# Substitutions in a nanobody against a P-II nitrogen regulatory protein

The starting design is a 125-residue nanobody (VHH) that rests its CDR2 and CDR3 loops against a largely helical surface of the target, a nitrogen regulatory protein of the P-II family from Oscillospiraceae. All structures and binding effects described here are computed, not measured.

Target sequence: MNLNELTVNDSYKLIITIVKKGTASKVVGATKKAGAKGGTILLGRGTAAKNVYLEILGINYDVEKEVILTFVKHEMAEEILQVIVAEAQLNKPGKGISFIVNISKLAGIFHLLKTH

Starting design: EVQLLESGGGLVQPGGSLRLSCAASGRSFSSLAMGWFRQAPGKGREFVATILRSTRYTYYGDSVKGRFTISRDNSKNTAYLQMNSLRAEDTAVYYCAALTRAGTSGKEPSDYDYWGQGTQVTVSS

Modelled complex:
């Protein structure tokens, strides 16, 4: 990544999705069918008290989580979020959380950011 | 501000096919995700299918997967539900619905802002 060539980013957003272990592949598959280029799955471990997971993050207490990082063009972000909500059933208690993050500047070359 | 009108319902034999249409008027159709729900007598509204506005991503209720197909034609401001391999348990009033908000599943009646009046589908020998 070349930090001397930072660019103002008004074309891409990041969607962060946190779900229980075993769910991420289904979610990534659905987002790809909807036009996203893919996502990065991270394995996570919860260190907060049980009530923090349910009351603040809206997910069940399980130590193991999967975190999906999905880079999408700004015009797709809201519909990709809807796909994620539907496929991971995030409208149900304890299923997880997903949210869109604005990216003010972007540097580096990711396969997901390259379009022909 | 959006008005939805379903058509194409009727009586059909088990194993038959039927295509429902939902014509939208008012606001821009391309900004709407479209869905179908159904209600059998004495039951609540059951999710059938949704098609998203720009990605055209589709998803279905478990009872209709593989038999029903939702589609849309933005040039005609119309959503469609192709129903194949119909069964007696598919008998219901079918409602078209429209959704403008992000962040919902699109699978619950409460997710939808606009509703049609419904069209009756009866599957009977």
């Amino acid at each position: 990544m070349n930090l001397n060539e930072l660019t103002v980013n008004d074309s891409y957003k990041l969607i962060i999705t946190i779900v229980k272990k075993g769910t991420a592949s289904k979610v990534v598959g659905a987002t790809k069918k909807a036009g996203a280029k893919g996502g990065t799955i991270l394995l996570g471990r919860g260190t907060a008290a049980k009530n923090v997971y349910l009351e603040i993050l809206g997910i069940n207490y399980d130590v193991e989580k999967e975190v999906i990082l999905t880079f999408v063009k700004h015009e797709m972000a809201e519909e990709i979020l809807q796909v994620i909500v539907a496929e991971a059933q995030l409208n149900k208690p304890g299923k997880g959380i997903s949210f869109i993050v604005n990216i003010s500047k972007l540097a580096g070359i990711f396969h997901l950011l390259k379009t022909h | 501000e959006v008005q939805l009108l379903e058509s194409g319902g009727g009586l059909v034999q088990p194993g038959g096919s039927l295509r429902l249409s939902c014509a939208a008027s008012g606001r821009s159709f391309s900004s709407l995700a479209m869905g179908w729900f159904r209600q059998a007598p004495g039951k609540g509204r059951e999710f059938v299918a949704t098609i998203l506005r720009s990605t055209r991503y589709t998803y279905y209720g478990d009872s209709v997967k593989g038999r029903f197909t939702i589609s849309r034609d933005n040039s005609k401001n119309t959503a469609y539900l192709q129903m194949n391999s119909l069964r007696a348990e598919d008998t219901a009033v079918y409602y078209c619905a429209a959704l403008t908000r992000a962040g919902t599943s699109g699978k619950e009646p409460s997710d939808y802002d606009y509703w049609g009046q419904g069209t009756q589908v009866t599957v009977s020998s």

Numbering is sequential along each chain and follows no antibody scheme. In CDR2, binder residues Leu52 to Thr55 gather around target Glu79, holding it through backbone and side-chain hydrogen bonds and a salt bridge from Arg53. Binder Tyr57 lies against target Ala30, Lys33, Ala34 and Val83 and hydrogen-bonds to target Glu87. In CDR3, binder Ala102 meets target Glu78, while binder Ser105 and Lys107 join CDR2's Tyr59 around target Ala86.

Each variant is built on and compared with the template, meaning the best design so far. Substituted residues always belong to the binder.

## 1. Ser54Ile

Ser54 in CDR2 hydrogen-bonds to target Glu79 through its backbone. The binder carrying Ser54Ile is predicted to outperform the starting design and becomes the template. Ile54 keeps the bond and also leans on Glu79, although binder Arg53 stops packing there. Isoleucine probably helps by covering the glutamate's aliphatic stem.

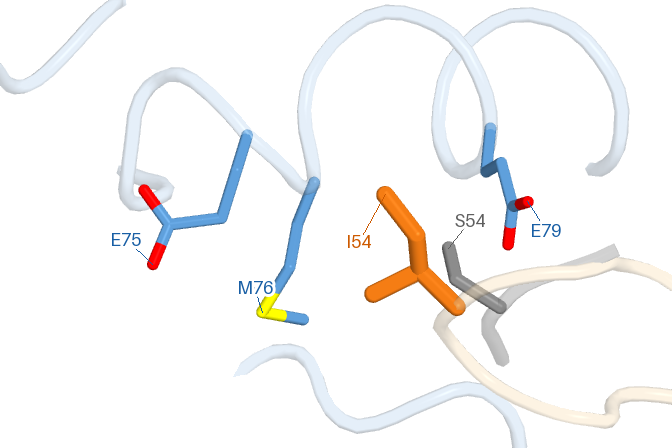
Ser54Ile with target Glu75, Met76 and Glu79, showing the old side chain in gray, the new one in orange and target residues in blue. Throughout, dashed lines are the polar contacts of just the one model drawn; the text goes by what most predictions agree on, which may be fewer bonds.

## 2. Ser105Asp

Ser105 in CDR3 rests against target Val85 and Ala86. Against the template, Ser105Asp likely loses on binding and is dropped. Asp105 only grazes target Gln82 and Asn91. Binder Tyr59 shifts its hydrogen bonding to the backbone of target Gln82 and Val83, and binder Thr104 gains a backbone bond to Gln82. A carboxylate is costly to strip of water and may be unable to settle on this nonpolar patch.

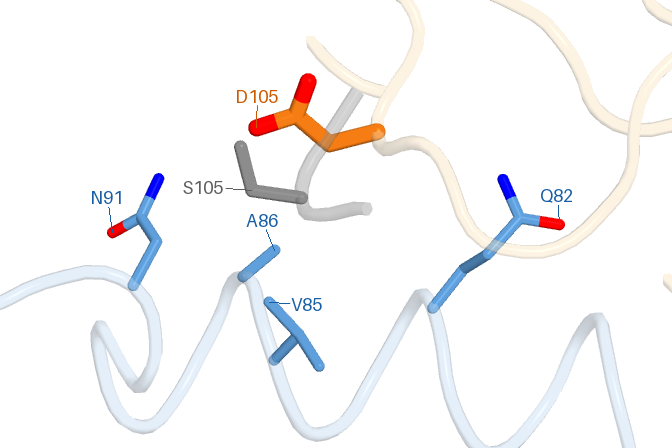
Ser105Asp with target Gln82, Val85, Ala86 and Asn91.

## 3. Gly106Ala/Glu108Lys

In CDR3, Gly106 just brushes target Gln82, and Glu108 is equally peripheral at target Asn91. The variant is modelled as a worse binder than the template, which stays. Both new residues remain marginal, and the hydrogen bond to Gln82 passes from binder Tyr59 to binder Thr104. Lost glycine flexibility or the charge reversal could be responsible, but the two cannot be separated.

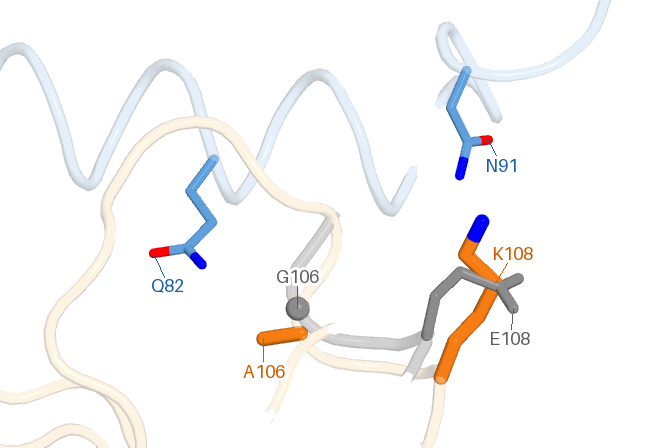
Gly106Ala/Glu108Lys with target Gln82 and Asn91.

## 4. Ile54Phe

Consider Ile54Phe, which replaces the residue that lies against target Glu79 and bonds to it through the backbone. Relative to the template, predicted affinity is sharply lowered, and Ile54 is kept. No reliable pose emerges, so the new contacts are unknown. A rigid ring may be too bulky for the loop to close around Glu79.

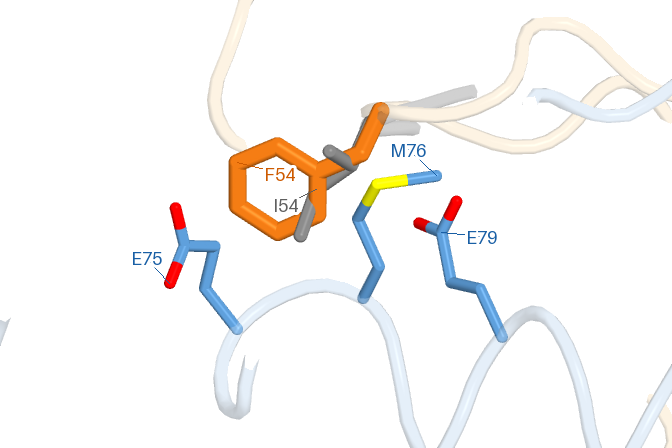
Ile54Phe with target Glu75, Met76 and Glu79.

## 5. Leu52Ala

Leu52 in CDR2 sits against target Glu79. The computed effect of Leu52Ala on binding is strongly unfavorable, and the template is unchanged. This variant cannot be placed on the target with confidence. A methyl group plausibly leaves a gap where leucine supports the loop against the helix.

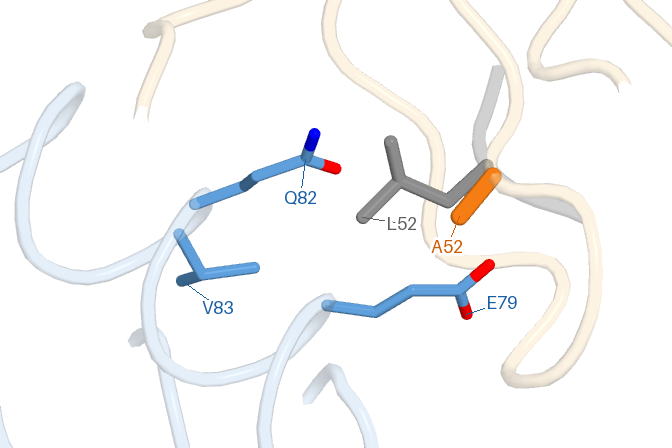
Leu52Ala with target Glu79, Gln82 and Val83.

## 6. Ala102Phe

Ala102 in CDR3 touches target Glu78. With Ala102Phe, the binder is predicted to underperform the template, so alanine stays. The ring reaches target Glu79 as well as Glu78, but binder Tyr59 loses its hydrogen bond to target Gln82. A large hydrophobic group may shield these acids from water without offering them a polar partner.

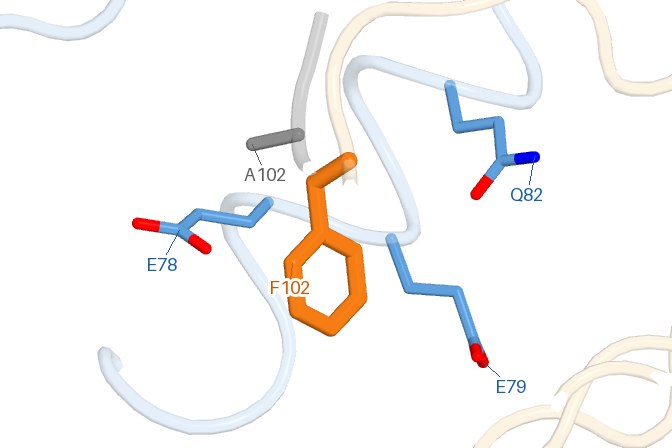
Ala102Phe with target Glu78, Glu79 and Gln82.

## 7. Ala102Met

Ala102Met swaps the methyl group beside target Glu78 for a long, flexible side chain. It likely loses to the template on binding and is set aside. Met102 still contacts Glu78, so the contacts do not explain the loss. As with phenylalanine, the side chain may simply be too large.

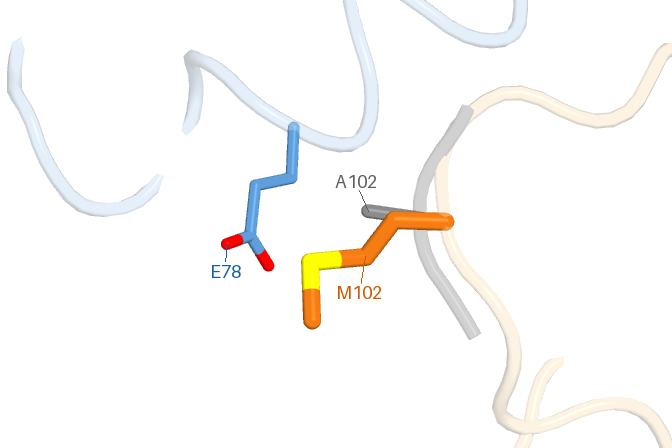
Ala102Met with target Glu78.

## 8. Leu52Tyr

The template's Leu52 leans on target Glu79. The Leu52Tyr variant is predicted to be a better binder and becomes the template, with Ile54 retained. Tyr52 spans target Glu79, Gln82 and Val83, and binder Leu32 now meets target Glu78, Glu79 and Gln82. This broader coverage of the helix seems to outweigh the losses: binder Tyr57 and Tyr59 give up hydrogen bonds to target Glu87 and Gln82, respectively, and binder Ser105 eases off target Ala86.

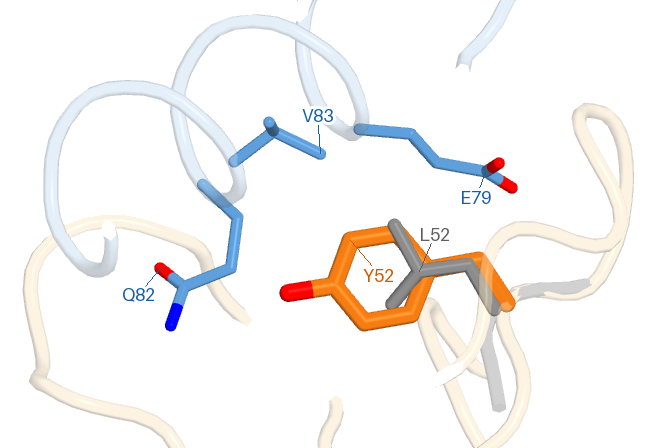
Leu52Tyr with target Glu79, Gln82 and Val83.

## 9. Ser105Arg

Consider Ser105Arg, at a serine that now only skims target Gln82, Val85, Ala86 and Asn91. Modelled affinity is lowered relative to the template, which keeps serine. Arg105 makes only glancing contact with target Gln82, Ala86 and Asn91. It appears to add bulk and charge without finding an acidic partner.

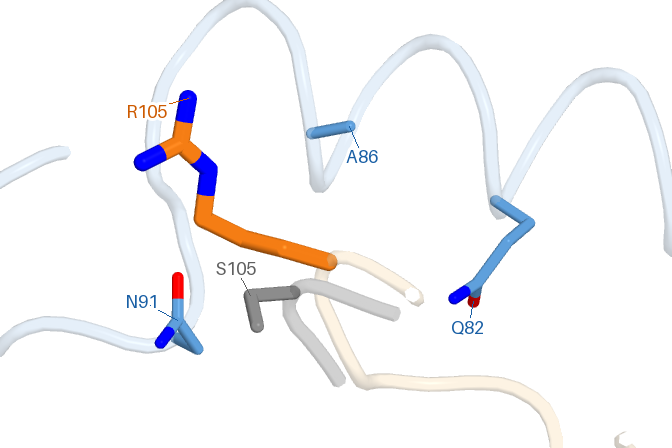
Ser105Arg with target Gln82, Ala86 and Asn91.

## 10. Arg53Lys

In this template, Arg53 of CDR2 holds target Glu79 by a backbone hydrogen bond. The predicted effect of Arg53Lys on binding is roughly null, and it is not adopted. Lys53 makes the same bond, while binder Ala102 loses its packing against target Glu78. A main-chain interaction is probably indifferent to which long, basic side chain is attached.

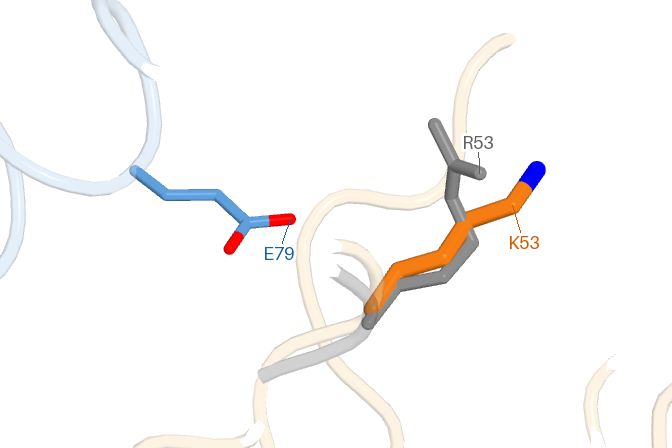
Arg53Lys with target Glu79.

## 11. Ala102Pro/Lys107Tyr

Here Ala102 bonds to target Glu78 through its backbone and nestles against target Glu78, Leu81 and Gln82, while Lys107 has no lasting target contact. The binder carrying both substitutions is expected to underperform the template and is dropped. Pro102 retains only the packing against Glu78, and Tyr107 finds no stable partner. Proline has no amide hydrogen to donate, which may explain the lost bond, but either substitution could account for the outcome.

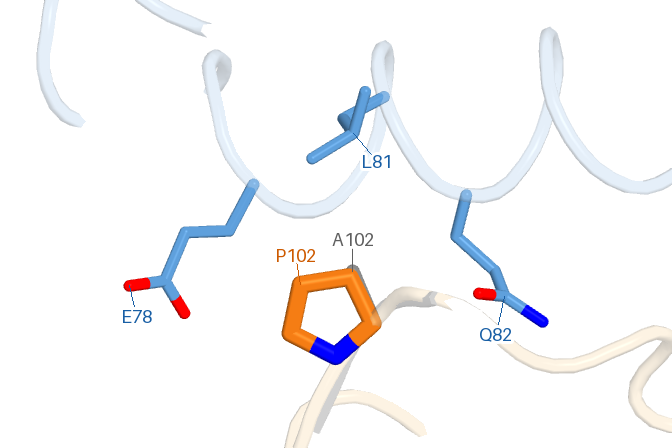
Ala102Pro with target Glu78, Leu81 and Gln82.

## 12. Ile54Phe/Ala102Asp

Ile54 contacts target Glu75 and Glu79, and Ala102 contacts target Glu78, Leu81 and Gln82, with backbone bonds to Glu79 and Glu78, respectively. Against the template, Ile54Phe/Ala102Asp likely loses heavily on binding and is discarded. No dependable pose is found. Phe54 has a similar effect alone in variant 4 and may be sufficient here. Asp102 could also repel Glu78, though its share is unknown.

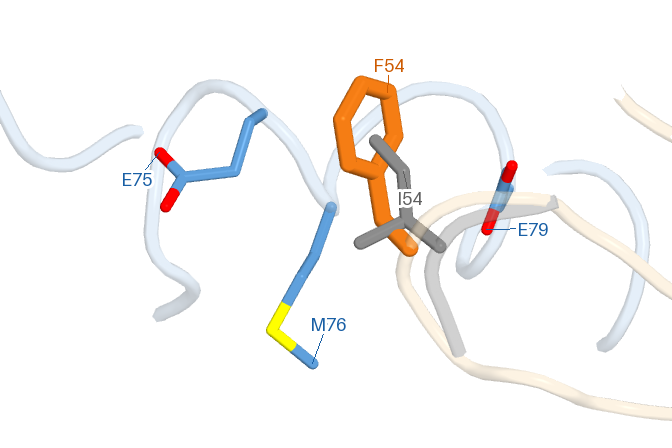
Ile54Phe with target Glu75, Met76 and Glu79.

## 13. Tyr52Leu/Leu99Gln

Tyr52 covers target Glu79, Gln82 and Val83, and Leu99 in CDR3 rests on target Gln82. The Tyr52Leu/Leu99Gln variant is modelled as a better binder than the template and replaces it, carrying Leu52, Ile54 and Gln99 forward.

Gln99 hydrogen-bonds to target Gln82, binder Tyr59 regains its bond to that residue, and Leu52 lies against target Glu79 and Gln82. Binder Ala102 and Ser105 gain packing with target Glu79 and Asn91, respectively, while binder Leu32 loses its contacts. This design differs from variant 1 only by Leu99Gln and beats the design that displaced it, which points to glutamine as the source of the gain. Its amide probably suits the polar tip of Gln82 better than leucine does.

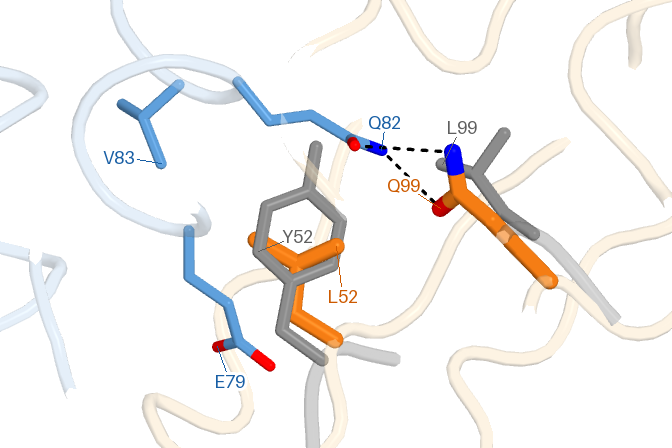
Tyr52Leu/Leu99Gln with target Glu79, Gln82 and Val83.

## 14. Ser105Val

Consider Ser105Val, with the serine now lying against target Asn91. Predicted affinity falls far below the template's, and serine is retained. Val105 settles on target Gln82 and Ala86 instead. Gln82 loses its hydrogen bonds to binder Tyr59 and Gln99 and its contact with binder Leu52, suggesting that the branched, nonpolar side chain disrupts the network around it.

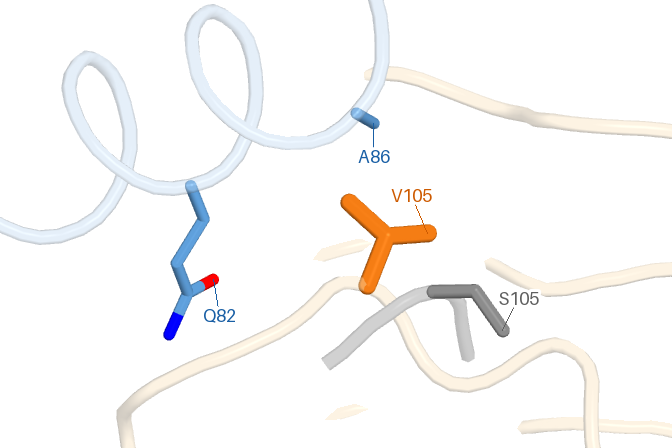
Ser105Val with target Gln82 and Ala86, the old binder superimposed on the new pose.

## 15. Ala102Pro

Ala102 now touches target Glu78, Glu79 and Gln82. The computed effect of Ala102Pro on binding is about neutral, leaving the template unchanged. Pro102 keeps those contacts, binder Arg53 gains a salt bridge to target Glu79, and binder Thr104 gains a backbone bond to target Gln82. Compact proline may be tolerated because, unlike in variant 11, the alanine has no backbone bond to the target to lose.

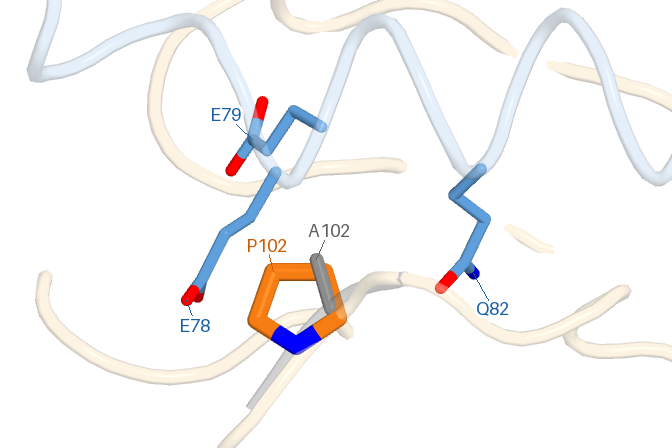
Ala102Pro with target Glu78, Glu79 and Gln82.

## 16. Gly103Asn/Lys107Trp

In CDR3, the Gly103 backbone bonds to target Gln82, while Lys107 lies on target Ala86 and bonds to its backbone. The binder carrying this pair is predicted to underperform the template and is not kept. Trp107 preserves the lysine's interactions and binder Tyr57 gains a hydrogen bond to target Glu87, but Asn103 scarcely reaches Gln82. That lost bond is a plausible cause, although neither substitution is tested alone.

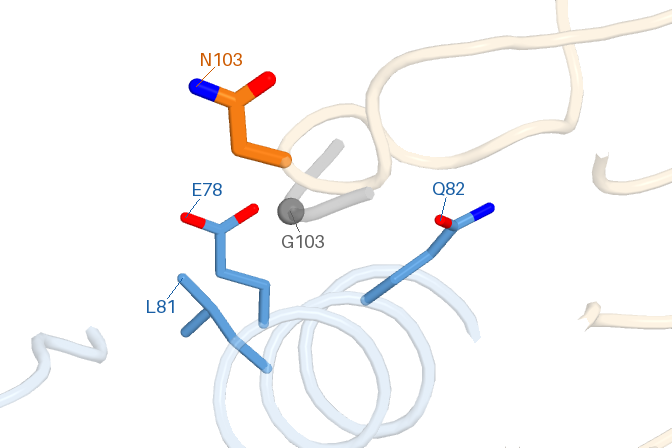
Gly103Asn with target Glu78, Leu81 and Gln82.

## 17. Ile54Val/Gly103Asn

Ile54 provides packing and a backbone bond to target Glu79, and Gly103 a backbone bond to target Gln82. The variant is modelled as a far worse binder than the template, which stays. Val54 keeps isoleucine's contacts, whereas Asn103 loses the bond and only brushes target Leu81 and Val85.

Binder Ala102 and Ser105 lose packing with target Glu79 and Asn91, respectively, and binder Lys107 loses its bond to target Ala86. Ser105 moves onto Ala86, and binder Arg53 gains a salt bridge to Glu79. The pattern suggests that replacing glycine displaces CDR3, but the shorter valine may contribute too.

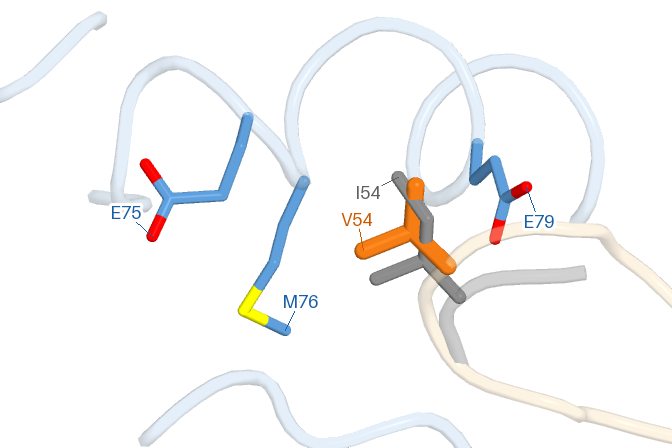
Ile54Val with target Glu75, Met76 and Glu79.

## 18. Ala102Val

Consider Ala102Val, which enlarges the residue facing target Glu78, Glu79 and Gln82. Expected affinity is neither clearly raised nor lowered, and the template keeps alanine. Val102 meets the same residues. As with proline, binder Arg53 gains a salt bridge to target Glu79 and binder Thr104 a backbone bond to target Gln82. The site seems to accept modest extra bulk without rewarding it.

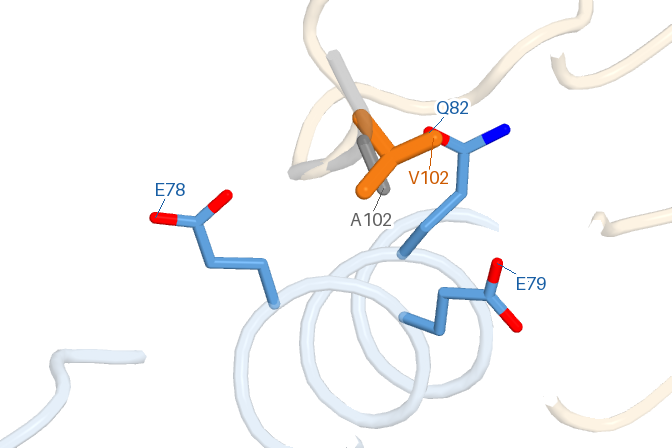
Ala102Val with target Glu78, Glu79 and Gln82.

## The final design

The best design overall is variant 13, which differs from the start by Ser54Ile/Leu99Gln. It is predicted to bind far better than the starting design, and its interface is modelled with moderate confidence.

Final sequence: EVQLLESGGGLVQPGGSLRLSCAASGRSFSSLAMGWFRQAPGKGREFVATILRITRYTYYGDSVKGRFTISRDNSKNTAYLQMNSLRAEDTAVYYCAAQTRAGTSGKEPSDYDYWGQGTQVTVSS

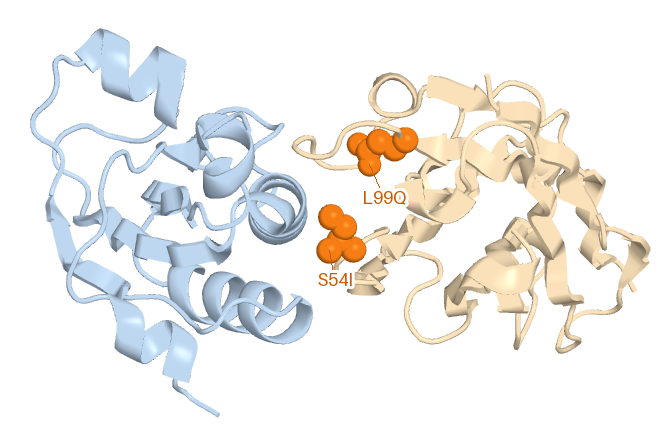
The whole final complex, with the target in pale blue, the binder in pale orange and the side chains introduced by Ser54Ile/Leu99Gln as orange spheres.

## What this target wants from a binder

The predictions favor a binder that grips target Glu79 and Gln82, neighbors on one helical face. Glu79 takes hydrogen bonds from the backbone of binder residues 53 to 55 and the Thr55 side chain. Gln82 pairs with binder Tyr59, Gln99 and the Gly103 backbone. Around this core, binder Tyr57 covers target Lys33, Ala34 and Val83, binder Arg101 forms a salt bridge with target Glu78, and binder Lys107 and Glu108 bond to target Ala86 and Asn91, respectively.

In CDR2, the predictions favor isoleucine at 54, accept arginine or lysine at 53, and call for a substantial side chain at 52. Tyrosine beats leucine there alongside Leu99, but is untested with Gln99. In CDR3, they favor a hydrogen-bonding glutamine at 99, a compact residue such as alanine, proline or valine at 102, and a small, polar serine at 105. Glycine is the safer choice at 103, although that evidence comes only from paired substitutions.

The predictions disfavor alanine at 52, phenylalanine at 54, large side chains at 102, and aspartate, arginine or especially valine at 105. Extra contacts alone do not ensure better predicted binding, and added bulk is best avoided where it could crowd the hydrogen bonds to target Glu79 and Gln82.